# Tuning a helical minibinder against a restriction-modification specificity protein

The target is a bacterial type I restriction modification DNA specificity domain-containing protein.

Target sequence: MSNIKVCKLQEICEFQLGYQFRRKPEYVSDGNYRIAQMKDIHNYTLNTSELSKVKLEDVKEDYLIDKGTVLFTPRGFNNGAALVMDKLENTIAAGLFYIIRVKDSSVLPEYITWYLNQKPAQKYFASNRAGTSIPTINIGFLKELEIKIPDLEVQEKIAHIFYLSLREKELTINLQEKKQQLIEAVLLEKINI

Starting minibinder, 63 residues: MFKYSRSELKELMRLKLQIGKGLKDLNPSITNEEIKDAVRESLADFMDEDDEDDFEFEWRKFR

The predicted pose of the binder on its target:
């Protein structure tokens, strides 16, 4: 019988605000740091293929994000988590993110990412958003989220199924779109187009 | 012009079977027959009679 621990997120993770620019940044091709932005989040992961670059001086190492970092979006009505899956150098997260780093070797970042996007966590975040037009989840509120932690073997199985299901959904959508394109082409061909 | 890529459909078959097996590993009360039937049903909109042979082949590999 597997044991499931209940703990607060702050007991197993460290938290940091994303990098706060003093002035509006200039995105330049020869920048010394890459920056993760909201536009780079796809399918609960950070897409690192086209990160913008900025020139910055003396960014503290603790602002750097790397493989295993979880990026949380506290602003607005879609409070999602995304995983950094790639090994990165000189990369920071934009100030709109909270940076979550797992500090407990019995907990997987993949599992944290999955859990934060599930209904119990999402309901918890929704309860904190009342009364504003563009609400923000307070980092202290995020730290207090209760999370259920099964053993590592179960975490691995859950995360594996989760990521397979994302690929399955993508492929299903692609096939449906191709079906529609073929229907359209056959119909247009009937009228010589 | 009228056909999906067979490699894409086979990849989807494999993904659905892998997910089914993972779910059975987490919940042993799920039977192989339930997985097979659910996967076939979910693919019905994409499969024709020729594709059924491919599905049976992929199923035998995962059983």
């Amino acid at each position: 019988m597997s044991n499931i621990k209940v703990c607060k997120l702050q007991e197993i993770c460290e938290f940091q605000l994303g990098y706060q620019f003093r002035r509006k940044p200039e995105y330049v091709s020869d920048g010394n740091y890459r920056i993760a932005q909201m536009k780079d989040i796809h399918n609960y992961t950070l897409n690192t293929s086209e990160l913008s670059k900025v020139k910055l001086e003396d960014v503290k190492e603790d602002y750097l994000i790397d493989k295993g970092t979880v990026l949380f979006t506290p602003r607005g009505f879609n409070n999602g988590a995304a995983l950094v899956m790639d090994k990165l150098e000189n990369t920071i997260a934009a100030g709109l993110f909270y940076i979550i780093r797992v500090k407990d070797s019995s907990v997987l970042p993949e599992y944290i990412t999955w859990y934060l996007n599930q209904k119990p966590a999402q309901k918890y975040f929704a309860s904190n958003r009342a009364g504003t037009s563009i609400p923000t989840i307070n980092i202290g509120f995020l730290k207090e989220l209760e999370i259920k932690i099964p053993d590592l073997e179960v975490q691995e199985k859950i995360a594996h199924i989760f990521y397979l299901s994302l690929r399955e959904k993508e492929l299903t959508i692609n096939l449906q779109e191709k079906k529609q394109q073929l229907i359209e082409a056959v119909l247009l061909e009937k009228i010589n187009i | 012009m009228f056909k999906y890529s067979r490699s894409e459909l086979k990849e989807l078959m494999r993904l659905k079977l892998q997910i089914g097996k993972g779910l059975k590993d987490l919940n042993p009360s799920i039977t192989n027959e339930e997985i097979k039937d659910a996967v076939r049903e979910s693919l019905a909109d994409f499969m024709d009679e020729d594709d059924e042979d491919d599905f049976e082949f992929e199923w035998r590999k995962f059983r």

The site is a helical stretch of the target, roughly Val154 to Leu182, where nonpolar Ile161, Leu164, Leu171 and Leu175 lie among charged Lys157, Arg167, Glu168, Lys178 and Lys179. The binder lays helix 1 along it, and helix 2 contributes Phe46. Below, residues numbered up to 63 are the binder's, and higher numbers are the target's. All structures and outcomes here are computed predictions, and none comes from an assay.

## The middle of the site and its flanks

The first design combines Tyr4→Ser, Leu12→Tyr and Phe46→Met, and it scores below the start. Tyr12 keeps leucine's contacts with Glu168 and Leu171, reaches Leu175 and hydrogen bonds to Thr172, while Asp45 gains a salt bridge to Lys179. However, Ser4 offers only a hydrogen bond to Lys178 where tyrosine lay against Leu175, Lys178 and Lys179, and Met46 only grazes the patch that Phe46 covered. Losing those rings may outweigh the new polar contacts.

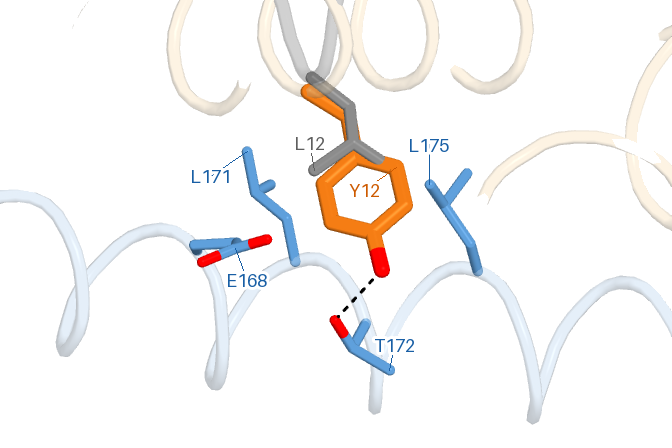
Leu12→Tyr beside target Glu168, Leu171, Thr172 and Leu175, with the old side chain gray, the new one orange and target residues blue. Only one of the repeated predictions is pictured each time, with dashes for its possible hydrogen bonds; the discussion ignores those that don't recur across predictions.

Leu15→Val, alone in the middle of helix 1, is predicted to boost binding. Leucine rested on Arg167 and Leu171, whereas valine meets Leu164 and Glu168. Elsewhere, Gln18 picks up Leu164 and Phe2 reaches Ala185, so the shorter side chain may let the helix settle more favorably. This becomes the working design, the one that new mutations are made on and compared with.

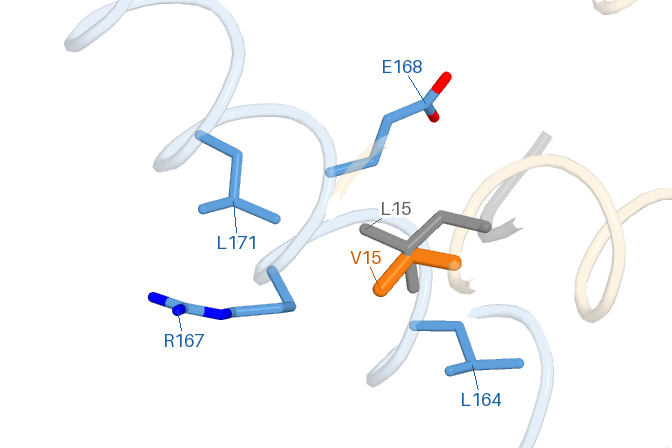
Leu15→Val among target Leu164, Arg167, Glu168 and Leu171.

With Met1→Ala, Leu12→Gly and Leu23→Met, predicted affinity falls sharply. Leu12 covered Glu168, Leu171 and Leu175, but glycine hardly reaches Leu171, and Met23 has a looser hold on Ile161 than leucine did. Position 1 makes no lasting contact either way. Glycine both removes a side chain and tends to destabilize helices, making it a plausible but unproven cause.

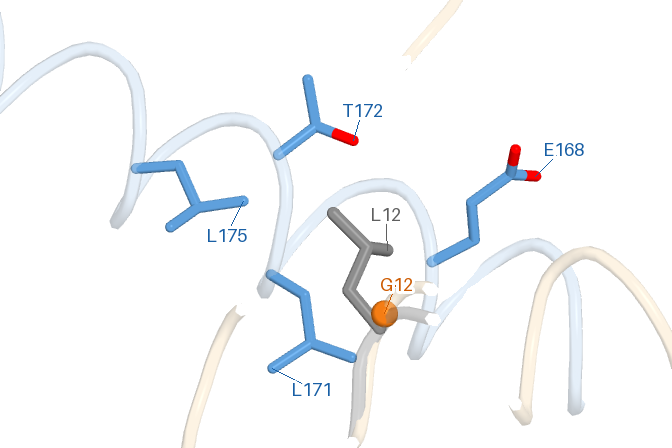
Leu12→Gly opposite target Glu168, Leu171, Thr172 and Leu175.

Gly22→Glu, Leu23→Ile and Phe46→Lys together reduce predicted binding. Glu22 adds a hydrogen bond to His160 and fuller contact with Ile161, which Ile23 also holds. On helix 2, though, Lys46 merely brushes Leu175, where phenylalanine covered Thr172, Leu175 and Gln176. A flexible, charged side chain is probably a poor substitute for that ring.

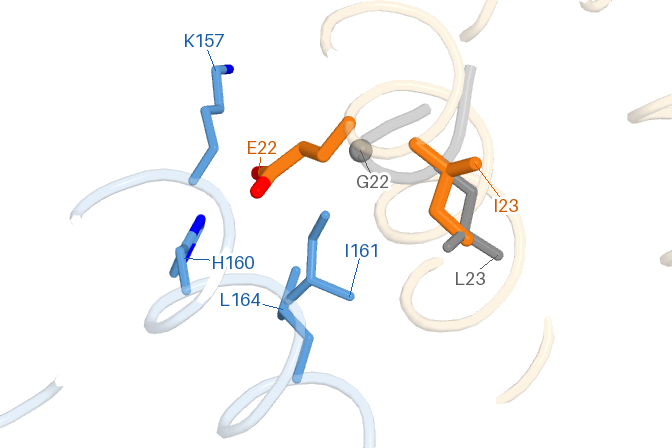
Gly22→Glu and Leu23→Ile near target Lys157, His160, Ile161 and Leu164.

## Salt bridges and the ends of helix 1

A design carrying Glu8→Ser, Leu9→Phe and Lys16→Arg scores far below the working design. Arg16 preserves the salt bridge to Glu168 and adds a hydrogen bond to Thr172, and Phe9 skims Leu175 just as leucine did. Ser8 gives up the bridge to Lys178 for faint contact with Leu175 and Lys178. These modest changes do not readily explain so large a drop.

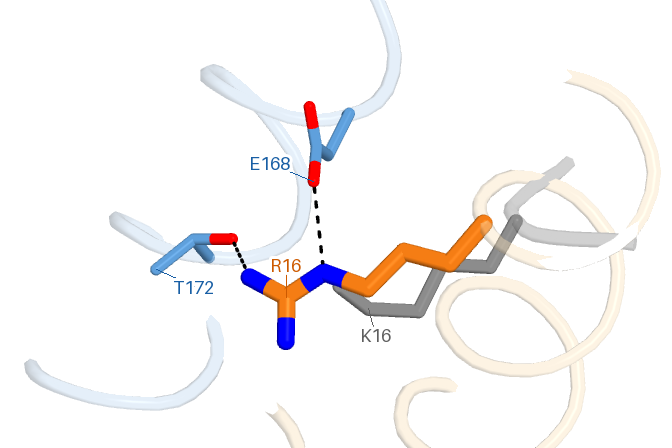
Lys16→Arg with target Glu168 and Thr172.

Glu11→Met, Leu23→Lys and Leu26→Val are predicted to diminish binding greatly. The variant cannot be placed reliably on the target, so its contacts are unknown. Previously, Glu11 paired with Arg167 and both leucines sat against Ile161. Removing that charge pair while putting lysine at a nonpolar contact could undermine separate parts of the interface at once.

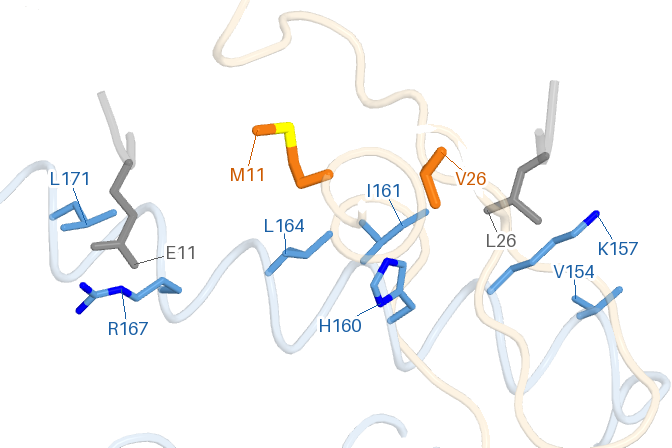
Leu26→Val and Glu11→Met, overlaid on the earlier design's pose, with target residues including Lys157, Ile161, Arg167 and Leu171.

Glu8→Arg on its own leaves predicted binding essentially unchanged. The salt bridge to Lys178 disappears, and the arginine sits near the similarly charged Arg167. Since even a charge reversal is tolerated, the original bridge probably contributes little, as is common for ion pairs exposed to water. The mutation is not kept.

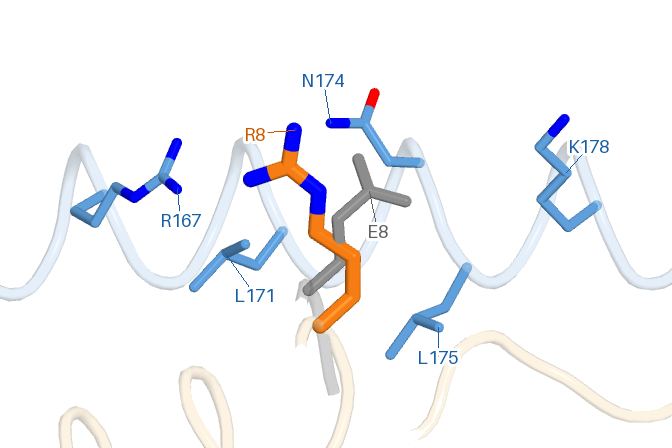
Glu8→Arg near target Arg167, Leu171, Asn174, Leu175 and Lys178.

Tyr4→Phe scores about level with the working design. Phenylalanine lies against Leu175, Lys178 and Lys179 as tyrosine does, which suggests that the hydroxyl is dispensable. Tyr4 stays.

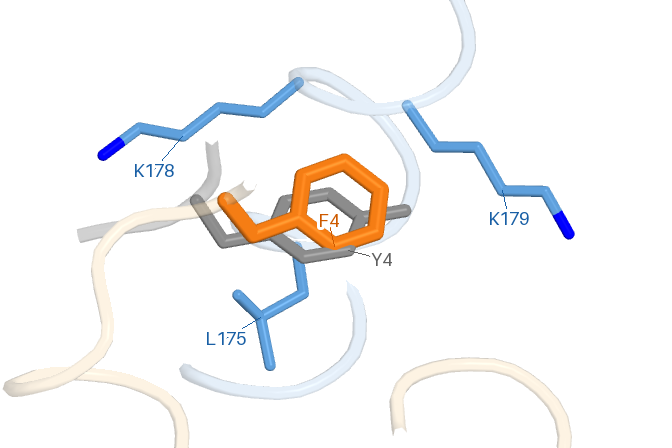
Tyr4→Phe against target Leu175, Lys178 and Lys179.

When Glu8→Arg is joined by Ile19→Val and Asp25→Asn, predicted affinity falls steeply. Ile19 spanned Leu164, Ser165 and Glu168, but valine retains only Leu164. Asn25 has less contact with Lys157 than aspartate had, and Arg8 now lies near the positive Lys178. Because Arg8 was tolerated alone, suspicion falls on the other two mutations or on the combination.

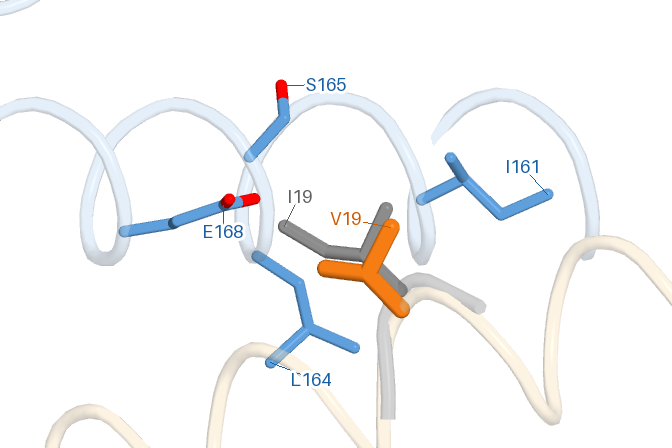
Ile19→Val facing target Ile161, Leu164, Ser165 and Glu168.

With Lys3→Gly, Glu8→Ile and Glu33→Gln, predicted affinity rises. Ile8 trades the salt bridge for packing against Leu171, Leu175 and Lys178, although Tyr4 loses Leu175 and Phe2 loses Ala185. Positions 3 and 33 have no consistent target contact before or after. Ile8 is therefore the likeliest contributor, since a branched hydrocarbon suits leucines and the aliphatic stem of a lysine, but no design isolates it. All three mutations join Val15 in the working design.

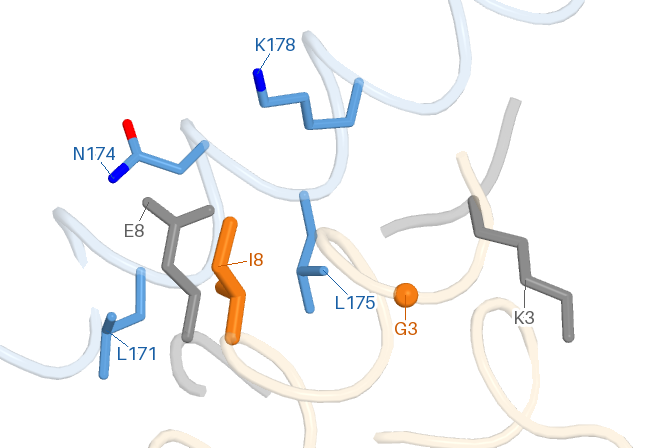
Glu8→Ile and Lys3→Gly with target Leu171, Asn174, Leu175 and Lys178.

## The rim and outer surface

Predicted binding holds steady after Ser5→Gly, Lys61→Arg and Arg63→Leu. Position 5 only grazes Leu175 with either residue, and the two C-terminal positions never settle against the target. The interface hardly changes, and none of these is carried forward.

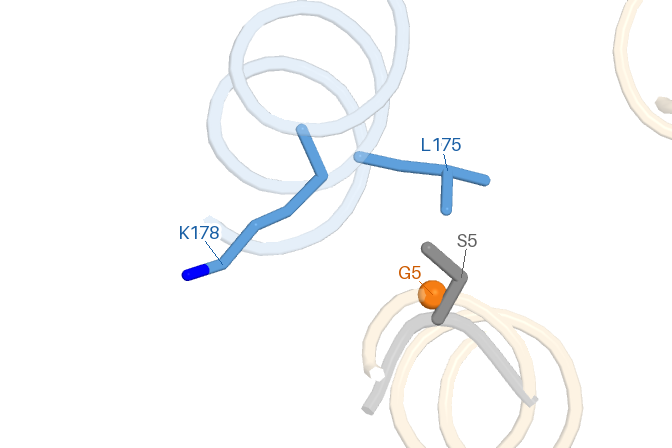
Ser5→Gly near target Leu175 and Lys178.

Asp25→Glu, late in helix 1, also makes no appreciable difference to predicted affinity. In the current working design Asp25 has only marginal contact with Lys157, and the longer acid does not improve on it. Aspartate remains.

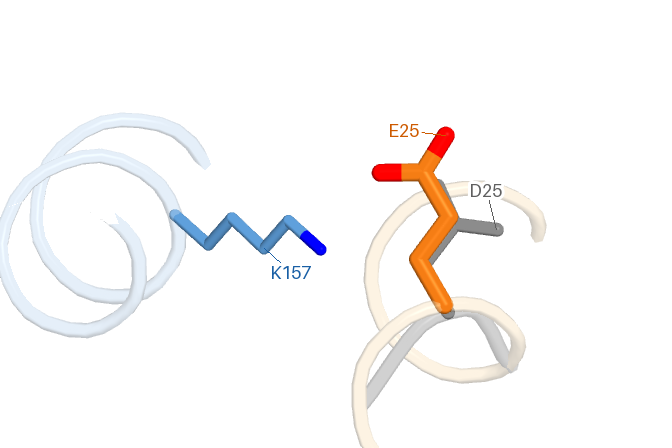
Asp25→Glu beside target Lys157.

## Along the nonpolar stripe

Ile19→Val, Leu23→Val and Phe46→Leu strongly reduce predicted binding. Val19 keeps Leu164 but loses Ser165 and Glu168, Val23 scarcely reaches Ile161, and Leu46 keeps Leu175 without Thr172 or Gln176. Each replacement is still nonpolar but smaller, so reach appears to matter as well as hydrophobicity, though the cost cannot be divided among them.

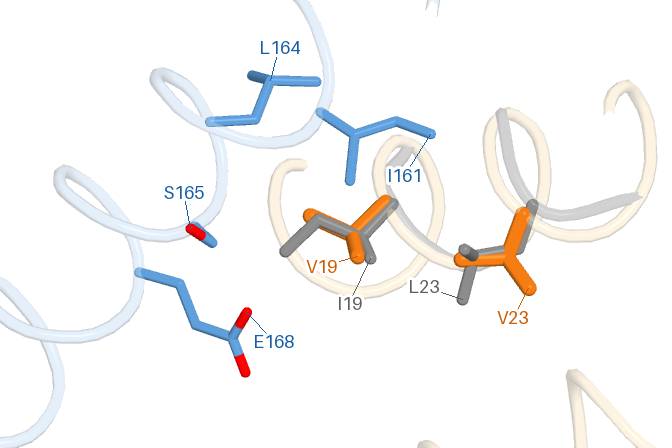
Ile19→Val and Leu23→Val opposite target Ile161, Leu164, Ser165 and Glu168.

The combination of Phe2→Leu, Ile8→Phe and Leu12→Ser scores far below the working design. Leu2 loses the contact Phe2 had with Leu182, and Ser12 retains Leu171 but not Glu168. Phe8, despite its size, only skims Leu171, Asn174, Leu175 and Lys178. A flat ring may fit this spot less well than isoleucine does.

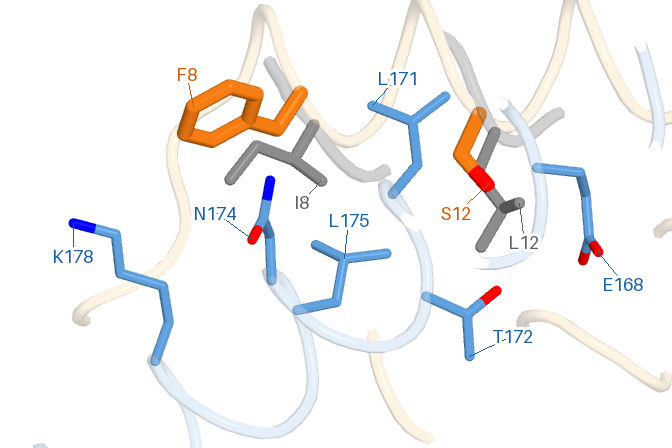
Ile8→Phe and Leu12→Ser with target residues including Glu168, Leu171, Leu175 and Lys178.

The single mutation Leu26→Tyr is predicted to diminish binding. Both side chains lie against Lys157 and Ile161, so the contacts do not explain the loss. The bulkier, more polar ring may simply be harder to accommodate.

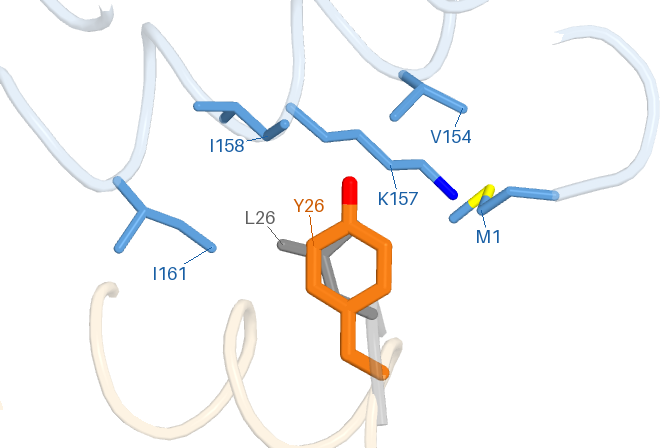
Leu26→Tyr near target Val154, Lys157, Ile158 and Ile161.

On helix 2, Asp37→Asn, Val39→Ala and Phe46→Tyr leave predicted affinity about where it was. Positions 37 and 39 make no regular contact with the target. Tyr46 loses Thr172 but stays on Leu175 and hydrogen bonds to Gln176, consistent with either aromatic ring serving here. The working design keeps its existing residues.

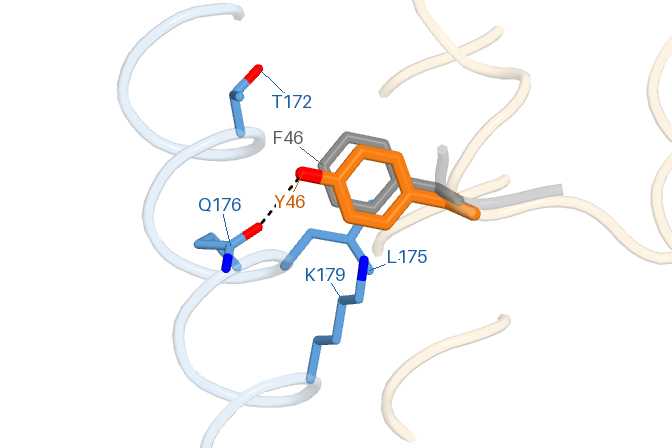
Phe46→Tyr beside target Thr172, Leu175, Gln176 and Lys179.

Predicted binding is much reduced by Glu11→Gln, Leu12→Gln and Ile19→Met. Gln11 replaces the salt bridge to Arg167 with a hydrogen bond, while Met19 has the same partners as isoleucine. Gln12 keeps leucine's contacts, reaches Leu175, and hydrogen bonds to Thr172 and the backbone of Glu168. The contacts look plentiful, but the new hydrogen bonds may not repay the loss of a charge pair and the cost of stripping water from an amide.

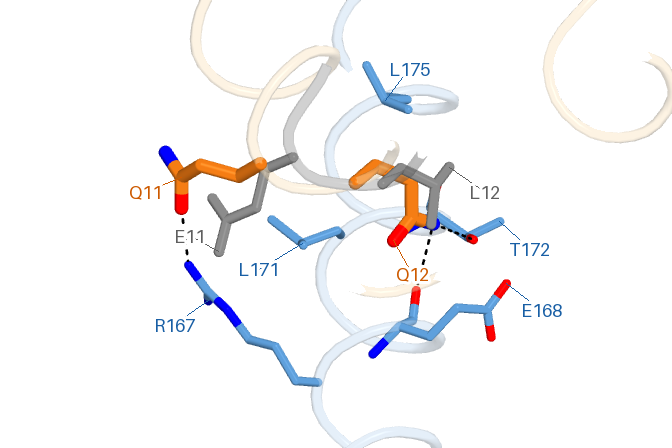
Leu12→Gln and Glu11→Gln among target Arg167, Glu168, Leu171, Thr172 and Leu175.

## The whole interface

The best design overall carries Lys3→Gly, Glu8→Ile, Leu15→Val and Glu33→Gln. It scores above the start, and its interface is predicted with confidence.

Final sequence: MFGYSRSILKELMRVKLQIGKGLKDLNPSITNQEIKDAVRESLADFMDEDDEDDFEFEWRKFR

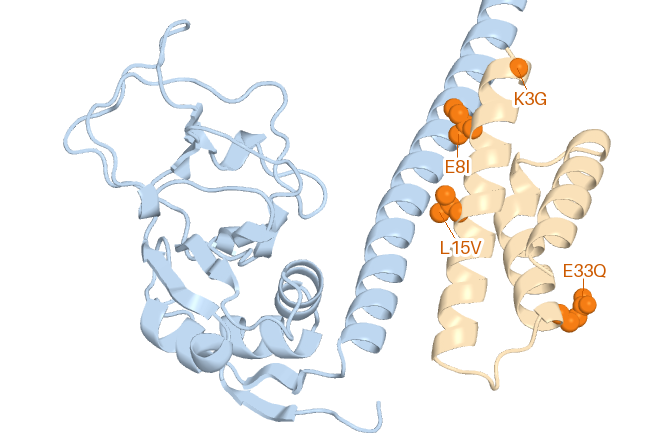
The final complex, with the target pale blue, the binder pale orange and side chains that differ from the start as orange spheres.

The predictions favor a helix that follows the target's nonpolar stripe with aliphatic side chains of well-matched size. Ile8 sits on Leu171, Leu175 and Lys178, Leu12 on Glu168 and Leu171, Val15 and Ile19 around Leu164 and Glu168, and Leu23 and Leu26 on Ile161. Valine over leucine at position 15 is the only gain traced to a single mutation. From helix 2, phenylalanine or tyrosine at position 46 covers Leu175.

Along the edges, the favored design pairs Glu11 with Arg167 and Lys16 with Glu168, while Gln18 meets Leu164 and the binder's Met1 and Phe2 meet Leu182. A salt bridge from position 8 to Lys178 appears unnecessary.

The predictions disfavor tyrosine at position 26. They also disfavor designs with glycine or a polar residue at 12, valine at 19 or 23, lysine at 23, a neutral residue at 11 or a nonaromatic one at 46, although these all come from combined mutations and are less certain individually. Extra hydrogen bonds repeatedly appear in designs that score lower, so the predictions favor preserving close nonpolar packing ahead of adding polar contacts.